The starting design was a nanobody modelled against the bacterial zinc-dependent sulfurtransferase SufU, its CDR loops and part of its framework lying across the target's helices and adjoining loops. All structures and binding effects here were computed and would need confirming by experiment.

Target: MIDETFYEYLISRYKNLRNKGKIENADIVYEEGNPSCGDMIKIYVKLSEDKNVIEDVKFEGKGCTISQVSADILADMVKGKKIEEAKKLDKKEFISELGIELSPIRIKCALLAYKVFKMGAYGIKIDDEKI

Starting nanobody: QVQLQESGGGLVQPGGSLRLSCAASGDVPSFNIEGWYRQSPGKQRELVATITKRGLAYHVYSVKGRFTISRENAKNAWYLQMNSLKPEDTGVYYCHAFYSFNNFSWGQGTQVTVSS

Predicted starting complex, target first:
Amino acid sequence: MIDETFYEYLISRYKNLRNKGKIENADIVYEEGNPSCGDMIKIYVKLSEDKNVIEDVKFEGKGCTISQVSADILADMVKGKKIEEAKKLDKKEFISELGIELSPIRIKCALLAYKVFKMGAYGIKIDDEKI
Amino acid sequence: QVQLQESGGGLVQPGGSLRLSCAASGDVPSFNIEGWYRQSPGKQRELVATITKRGLAYHVYSVKGRFTISRENAKNAWYLQMNSLKPEDTGVYYCHAFYSFNNFSWGQGTQVTVSS
């Protein structure tokens, strides 16, 4: 059962998504869905002129509050980083930055943006089980 | 048991600054998310800012650029620096922390009043 204060936090973050939108002429654009809950996340990444640093990250999506808030947090985490460092973002590190304990089912929703970012940045498909 | 205590509230003129502090005492766990909420007269309590244990800060749009959350791990304390205060920032400010599944703590609240 999700405690009431955790719900307050999620709703507040959802009402204040800072990175929702798209980027014209983004260097990386990738989209993926989560068949388990019907969520969809599309991520746009703009790199610096030398392609080394992430200048901006935006996302579009539909689905549950957890997946969209997690996408917003991911964007904040990787913005300003070197792309090669951001590609190595560890799953445990991302979950830790969410700061929220989630049931196994909800963790898949929370990891959708992480999956999309990794697949887009690496240019390969990553199986949910390998994450 | 952990107990959270706010300090630093008060009366201030528009454009002024305050610094809120939250101190945790007792059997203090490792918090996952520390935060500040506020409740304005006649409104529901709303999130103001959070910070994760790795230092990732988040501020709601209405306070971004004016308020800054920070933490001091060695003291089990976190802070809200509030600059450029406006009358609409008036309310009771509560510190809050999550530290495990279904485990959280609230402070008692501290009044912030910005007179117009």
């Amino acid at each position: 059962m999700i405690d009431e204060t955790f719900y307050e936090y999620l709703i507040s973050r959802y009402k204040n998504l800072r990175n929702k939108g798209k980027i014209e002429n983004a260097d990386i654009v990738y989209e993926e869905g989560n068949p388990s809950c019907g969520d969809m996340i599309k991520i746009y990444v703009k790199l610096s002129e030398d392609k080394n640093v992430i200048e901006d990250v935006k996302f579009e999506g539909k689905g549950c509050t957890i997946s969209q808030v997690s996408a917003d947090i991911l964007a904040d985490m990787v913005k300003g980083k070197k792309i090669e460092e951001a590609k190595k973002l560890d799953k445990k590190e991302f979950i830790s930055e969410l700061g929220i304990e989630l049931s196994p089912i909800r963790i898949k929703c929370a990891l959708l943006a992480y999956k999309v970012f990794k697949m887009g940045a690496y240019g390969i498909k990553i199986d949910d089980e390998k994450i | 048991q952990v107990q959270l205590q706010e300090s630093g509230g008060g009366l201030v003129q528009p454009g002024g600054s305050l610094r809120l502090s939250c101190a945790a005492s007792g059997d203090v766990p490792s918090f996952n998310i520390e935060g500040w909420y506020r409740q304005s007269p006649g409104k529901q309590r709303e999130l103001v800012a959070t910070i994760t244990k790795r230092g990732l800060a988040y501020h709601v749009y209405s306070v971004k650029g004016r308020f800054t959350i920070s933490r001091e791990n060695a003291k089990n304390a976190w802070y809200l620096q509030m600059n450029s205060l406006k009358p609409e920032d008036t309310g009771v400010y509560y510190c809050h922390a999550f530290y495990s599944f279904n485990n959280f703590s609230w402070g008692q609240g501290t009044q912030v009043t910005v007179s117009s």

Residues are numbered sequentially along each chain. CDR1 touched target Y9 and G99, CDR2 reached from target R13 and N16 to D76 and E97, and CDR3 covered target D3, T5, F6 and E101. Framework R45 formed a salt bridge with target E8. Each round mutated the best nanobody so far, called the parent.

Round 1 tried F101W, on a CDR3 ring that rested against target E101. Predicted binding was about the same, and the parent stayed. The tryptophan added contact with target I2 and a backbone hydrogen bond to E101, while binder K64 left target R18. Extra contacts did not translate into a gain.

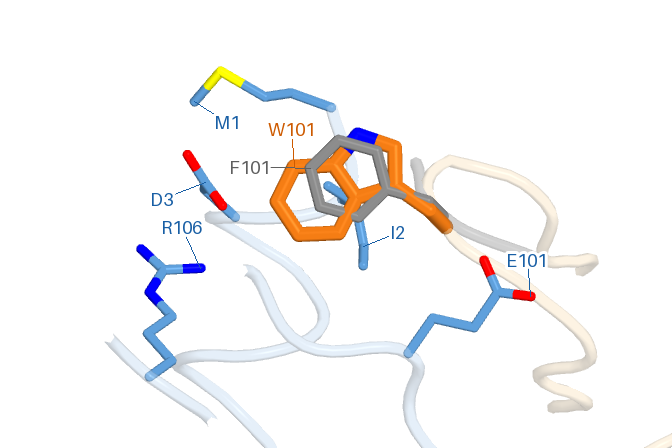
F101W near target I2 and E101, with the old side chain gray, the new one orange and target residues blue. Each close-up shows one of several predicted models, with close polar atoms joined by dashes; only those that persist from model to model count as bonds in the text.

In round 2, Y58T replaced a CDR2 tyrosine that lay against target R13 and R18 and hydrogen-bonded to the backbone of N16. The mutant was predicted to bind far more weakly and was dropped. It could not be placed reliably on the target. Threonine offers a hydroxyl but no ring, so the loss of a broad packing surface was a plausible cause.

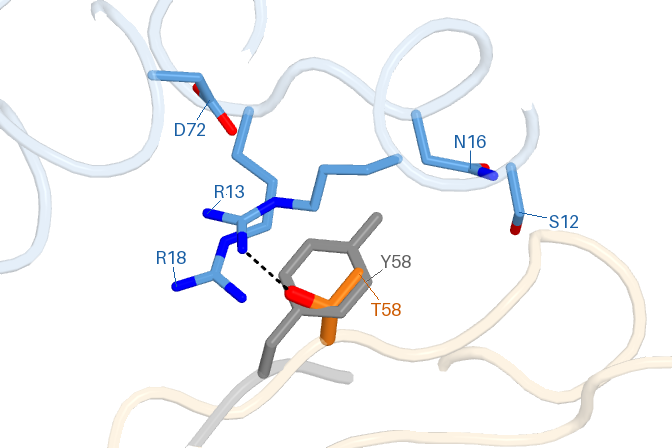
Y58T with target R13, N16 and R18.

Round 3 made R54G in CDR2, where the arginine touched target E93 and E97, forming a salt bridge with E93 and a hydrogen bond to S96. This design was predicted to bind more tightly and became the parent. Glycine only grazed E97, while binder F98 gained contact with target Y9. Perhaps the arginine's polar contacts barely repaid the cost of immobilizing it, or glycine let the loop settle better.

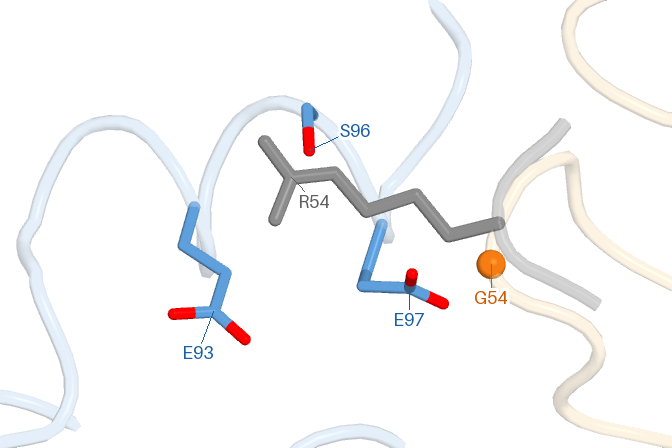
R54G with target E93, S96 and E97.

Round 4 repeated F101W on the new parent, where the phenylalanine still met target E101. This time the mutant was predicted to bind more weakly, and it was set aside. Tryptophan touched target I2, F6 and E101 and hydrogen-bonded to E101, but binder F98 lost target T5 and Y9. The larger ring may have won its contacts at its neighbour's expense.

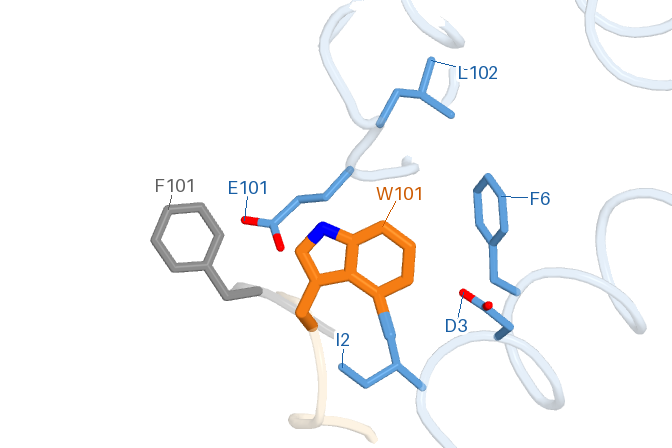
F101W with target I2, F6 and E101.

L56M, in round 5, changed a CDR2 leucine resting on target D76 and M77. Leucine stayed, as the variant was predicted to bind more weakly. Methionine touched the same residues, so the contacts did not explain the decline; its greater flexibility may have been a cost.

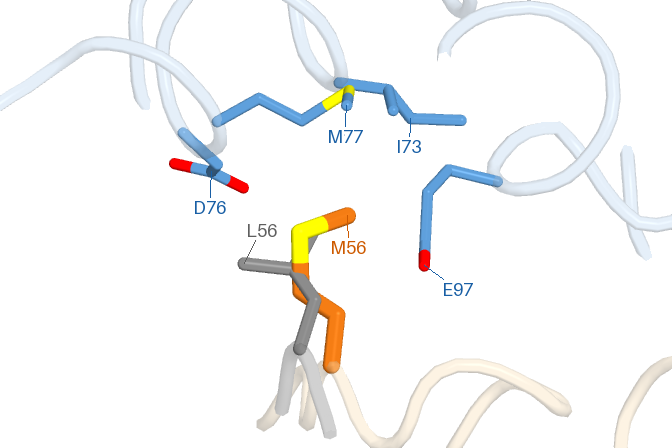
L56M with target D76 and M77.

Round 6 tested F98S on a CDR3 ring nestled among target T5, F6, Y9 and I100. Predicted to bind more weakly, this mutant was discarded. Serine made no lasting contact with the target, and was probably too small and polar for this largely hydrophobic patch.

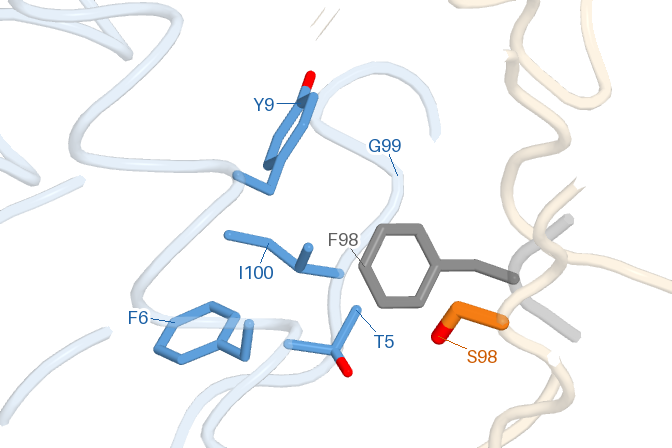
F98S with target T5, F6, Y9 and I100.

Round 7 brought I33M to CDR1, where isoleucine sat against target Y9 and G99. The result was predicted to bind more tightly, so I33M was carried forward with R54G. Its partners were unchanged, leaving the reason uncertain, but an unbranched chain may have fitted better between the tyrosine ring and the glycine backbone.

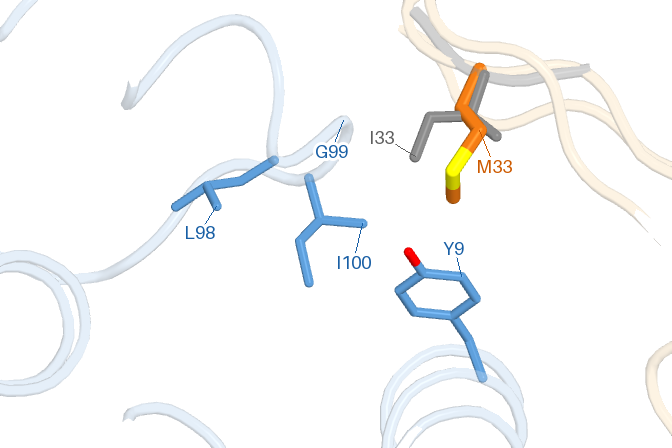
I33M with target Y9 and G99.

In round 8, T50D altered a CDR2 threonine that only brushed target Y9 and R13. The design was predicted to bind much more weakly and went no further. No dependable binding arrangement emerged. Although R13 might seem a natural partner for aspartate, burying a charge beside Y9 may have cost more than any pairing could return.

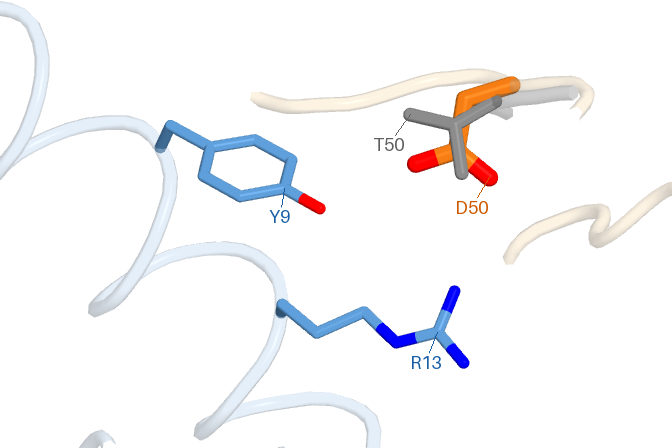
T50D with target Y9 and R13.

Round 9 made N103D at a CDR3 asparagine in faint contact with target I2. The parent held, because the mutant was predicted to bind more weakly. Aspartate found no stable partner. Binder F101 gained packing against target E101, but binder L56 lost target D76, and binder F98 lost target T5 and Y9. A negative charge near this acidic part of the target may have shifted the interface.

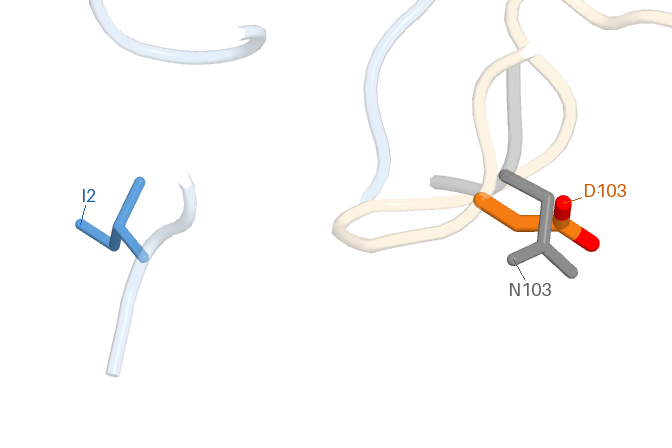
N103D with target I2.

Round 10 returned to the leucine lying on target D76 and M77 with L56A. This version was predicted to bind far more weakly and was rejected. Alanine merely skimmed target E97, and binder G54 lost a backbone hydrogen bond to that residue. Together with L56M, this suggested that both the bulk and the shape of leucine mattered.

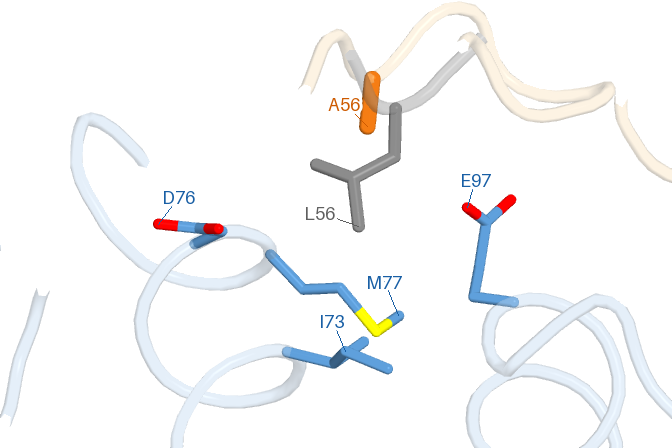
L56A with target D76, M77 and E97.

In round 11, Y58F removed the hydroxyl from the tyrosine that touched target R13 and R18 and bonded to the N16 backbone. The nanobody was predicted to bind more tightly, and Y58F joined the parent. Phenylalanine lay against R13 and N16 without that hydrogen bond, while binder L47 lost target R13 and binder F98 lost target Y9. Set beside Y58T, the result pointed to the ring as the useful part. The hydroxyl may not have repaid the cost of shedding its water.

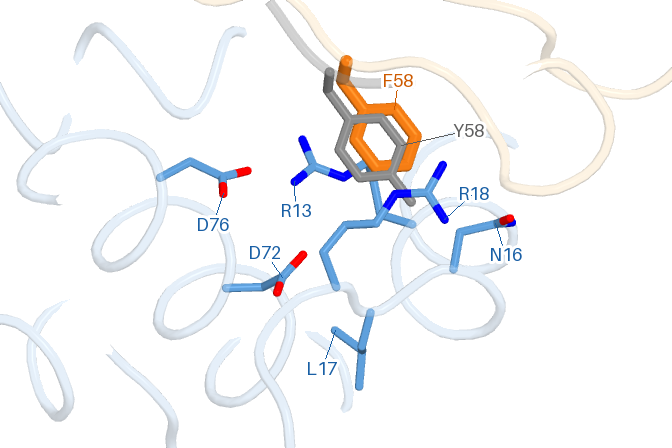
Y58F with target R13, N16 and R18.

Round 12 tried F31I at a CDR1 position with no persistent target contact. The mutant was predicted to bind much more weakly, so phenylalanine remained. Isoleucine also stayed clear of the target, yet CDR3 contacts changed: F98 traded target T5 for G99, F101 gained packing on target E101, and N102 lost its packing and hydrogen bond there. The original ring probably supported the loops from within the nanobody.

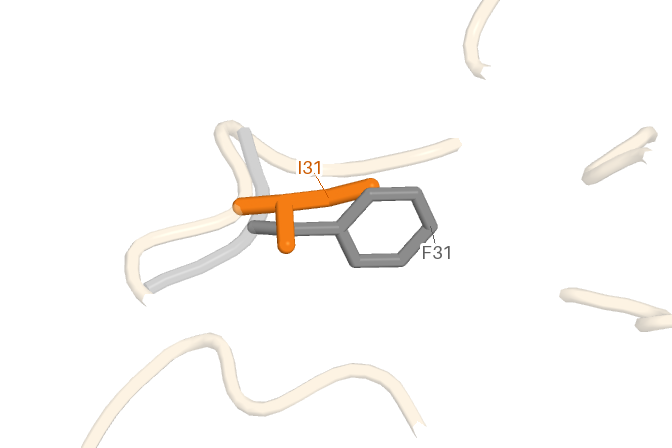
F31I, with no target residue near enough to be drawn.

M33Y, in round 13, replaced the methionine beside target Y9 and G99. It was predicted to bind far more weakly and was not kept. Tyrosine retained both partners, but binder F98 lost target T5 and binder N102 let go of target E101. A site that accepted isoleucine and methionine may have lacked room for a rigid ring.

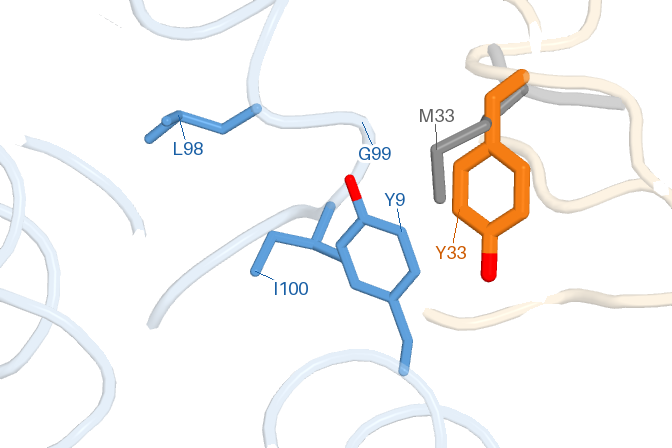
M33Y with target Y9 and G99.

Round 14 made N32R, where a CDR1 asparagine lightly touched target G99 and E101. With the variant predicted to bind much more weakly, the parent stood. Arginine held no contact of its own. Binder Y61 lost target R18, binder F98 lost target T5, and binder N102 lost its hydrogen bond to the backbone of target E101. The long, charged side chain may have disturbed how the nanobody was seated.

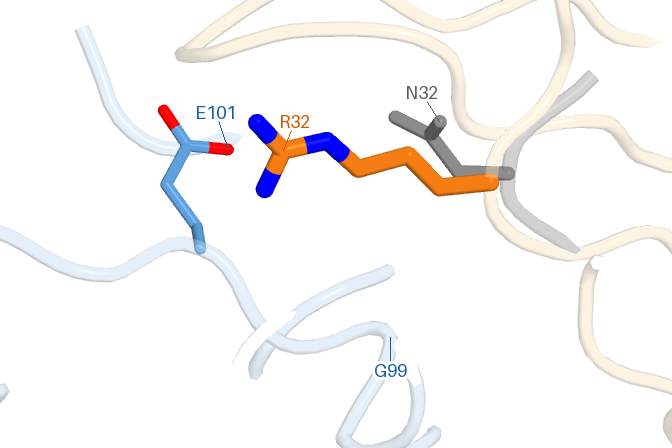
N32R with target G99 and E101.

In round 15, T52S trimmed a CDR2 threonine that both leaned on and hydrogen-bonded to target E97. Predicted binding was essentially unchanged, and threonine stayed. Serine kept the bond without the packing, while binder N32 gained contact with target G99. Here the methyl group appeared dispensable.

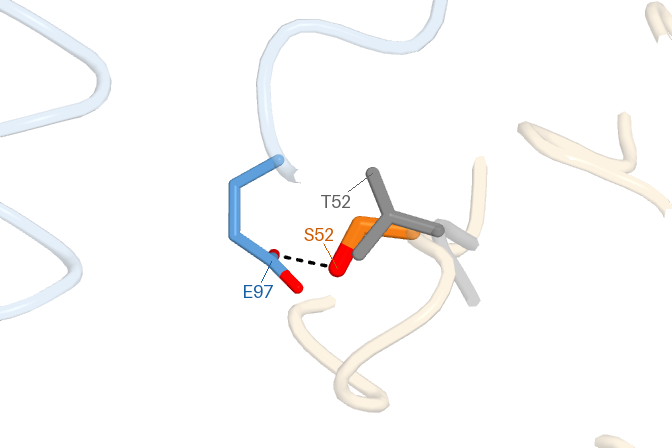
T52S with target E97.

Round 16 tested F101Y, at a residue whose link to target E101 was by then a backbone hydrogen bond. The mutant was predicted to bind about as tightly as the parent and did not replace it. Tyrosine made the same bond, and its added hydroxyl apparently had little to do.

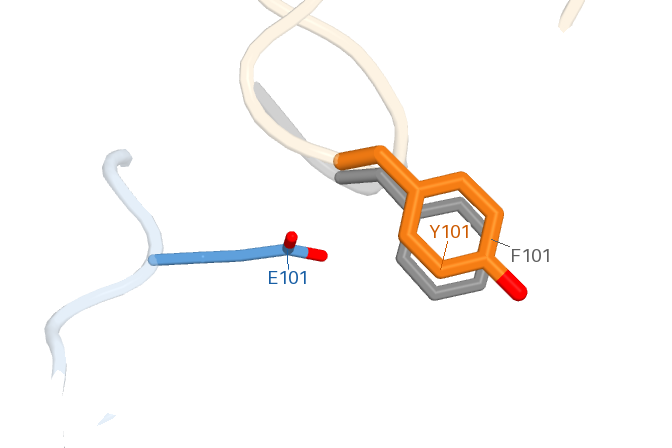
F101Y with target E101.

The best design overall was R54G+I33M+Y58F, which had a confidently modelled interface and was predicted to bind far more tightly than the start.

Final nanobody: QVQLQESGGGLVQPGGSLRLSCAASGDVPSFNMEGWYRQSPGKQRELVATITKGGLAFHVYSVKGRFTISRENAKNAWYLQMNSLKPEDTGVYYCHAFYSFNNFSWGQGTQVTVSS

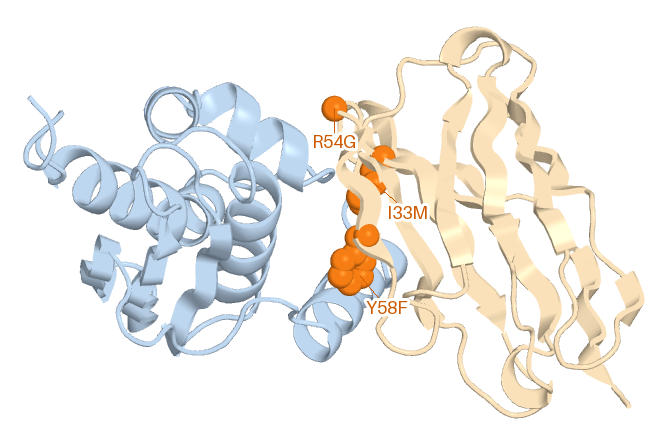
The whole final complex, with the target pale blue, the binder pale orange and side chains that differ from the start as orange spheres.

Against this face of SufU, the predictions favored well-fitted hydrophobic side chains on the binder: methionine at 33 against target Y9 and G99, leucine at 56 against target D76, phenylalanine at 58 against target R13 and N16, and phenylalanine at 98 against target T5 and I100. Near target E97, they favored glycine at binder position 54 and accepted either threonine or serine at 52. The framework salt bridge from R45 to target E8 persisted, though no mutation tested it.

On the binder, the predictions argued against small residues at 56, 58 and 98, aspartate at 50 or 103, arginine at 32 and tyrosine at 33, and larger rings at 101 brought no benefit. They also favored keeping F31, whose replacement was costly even though it had no steady hold on the target.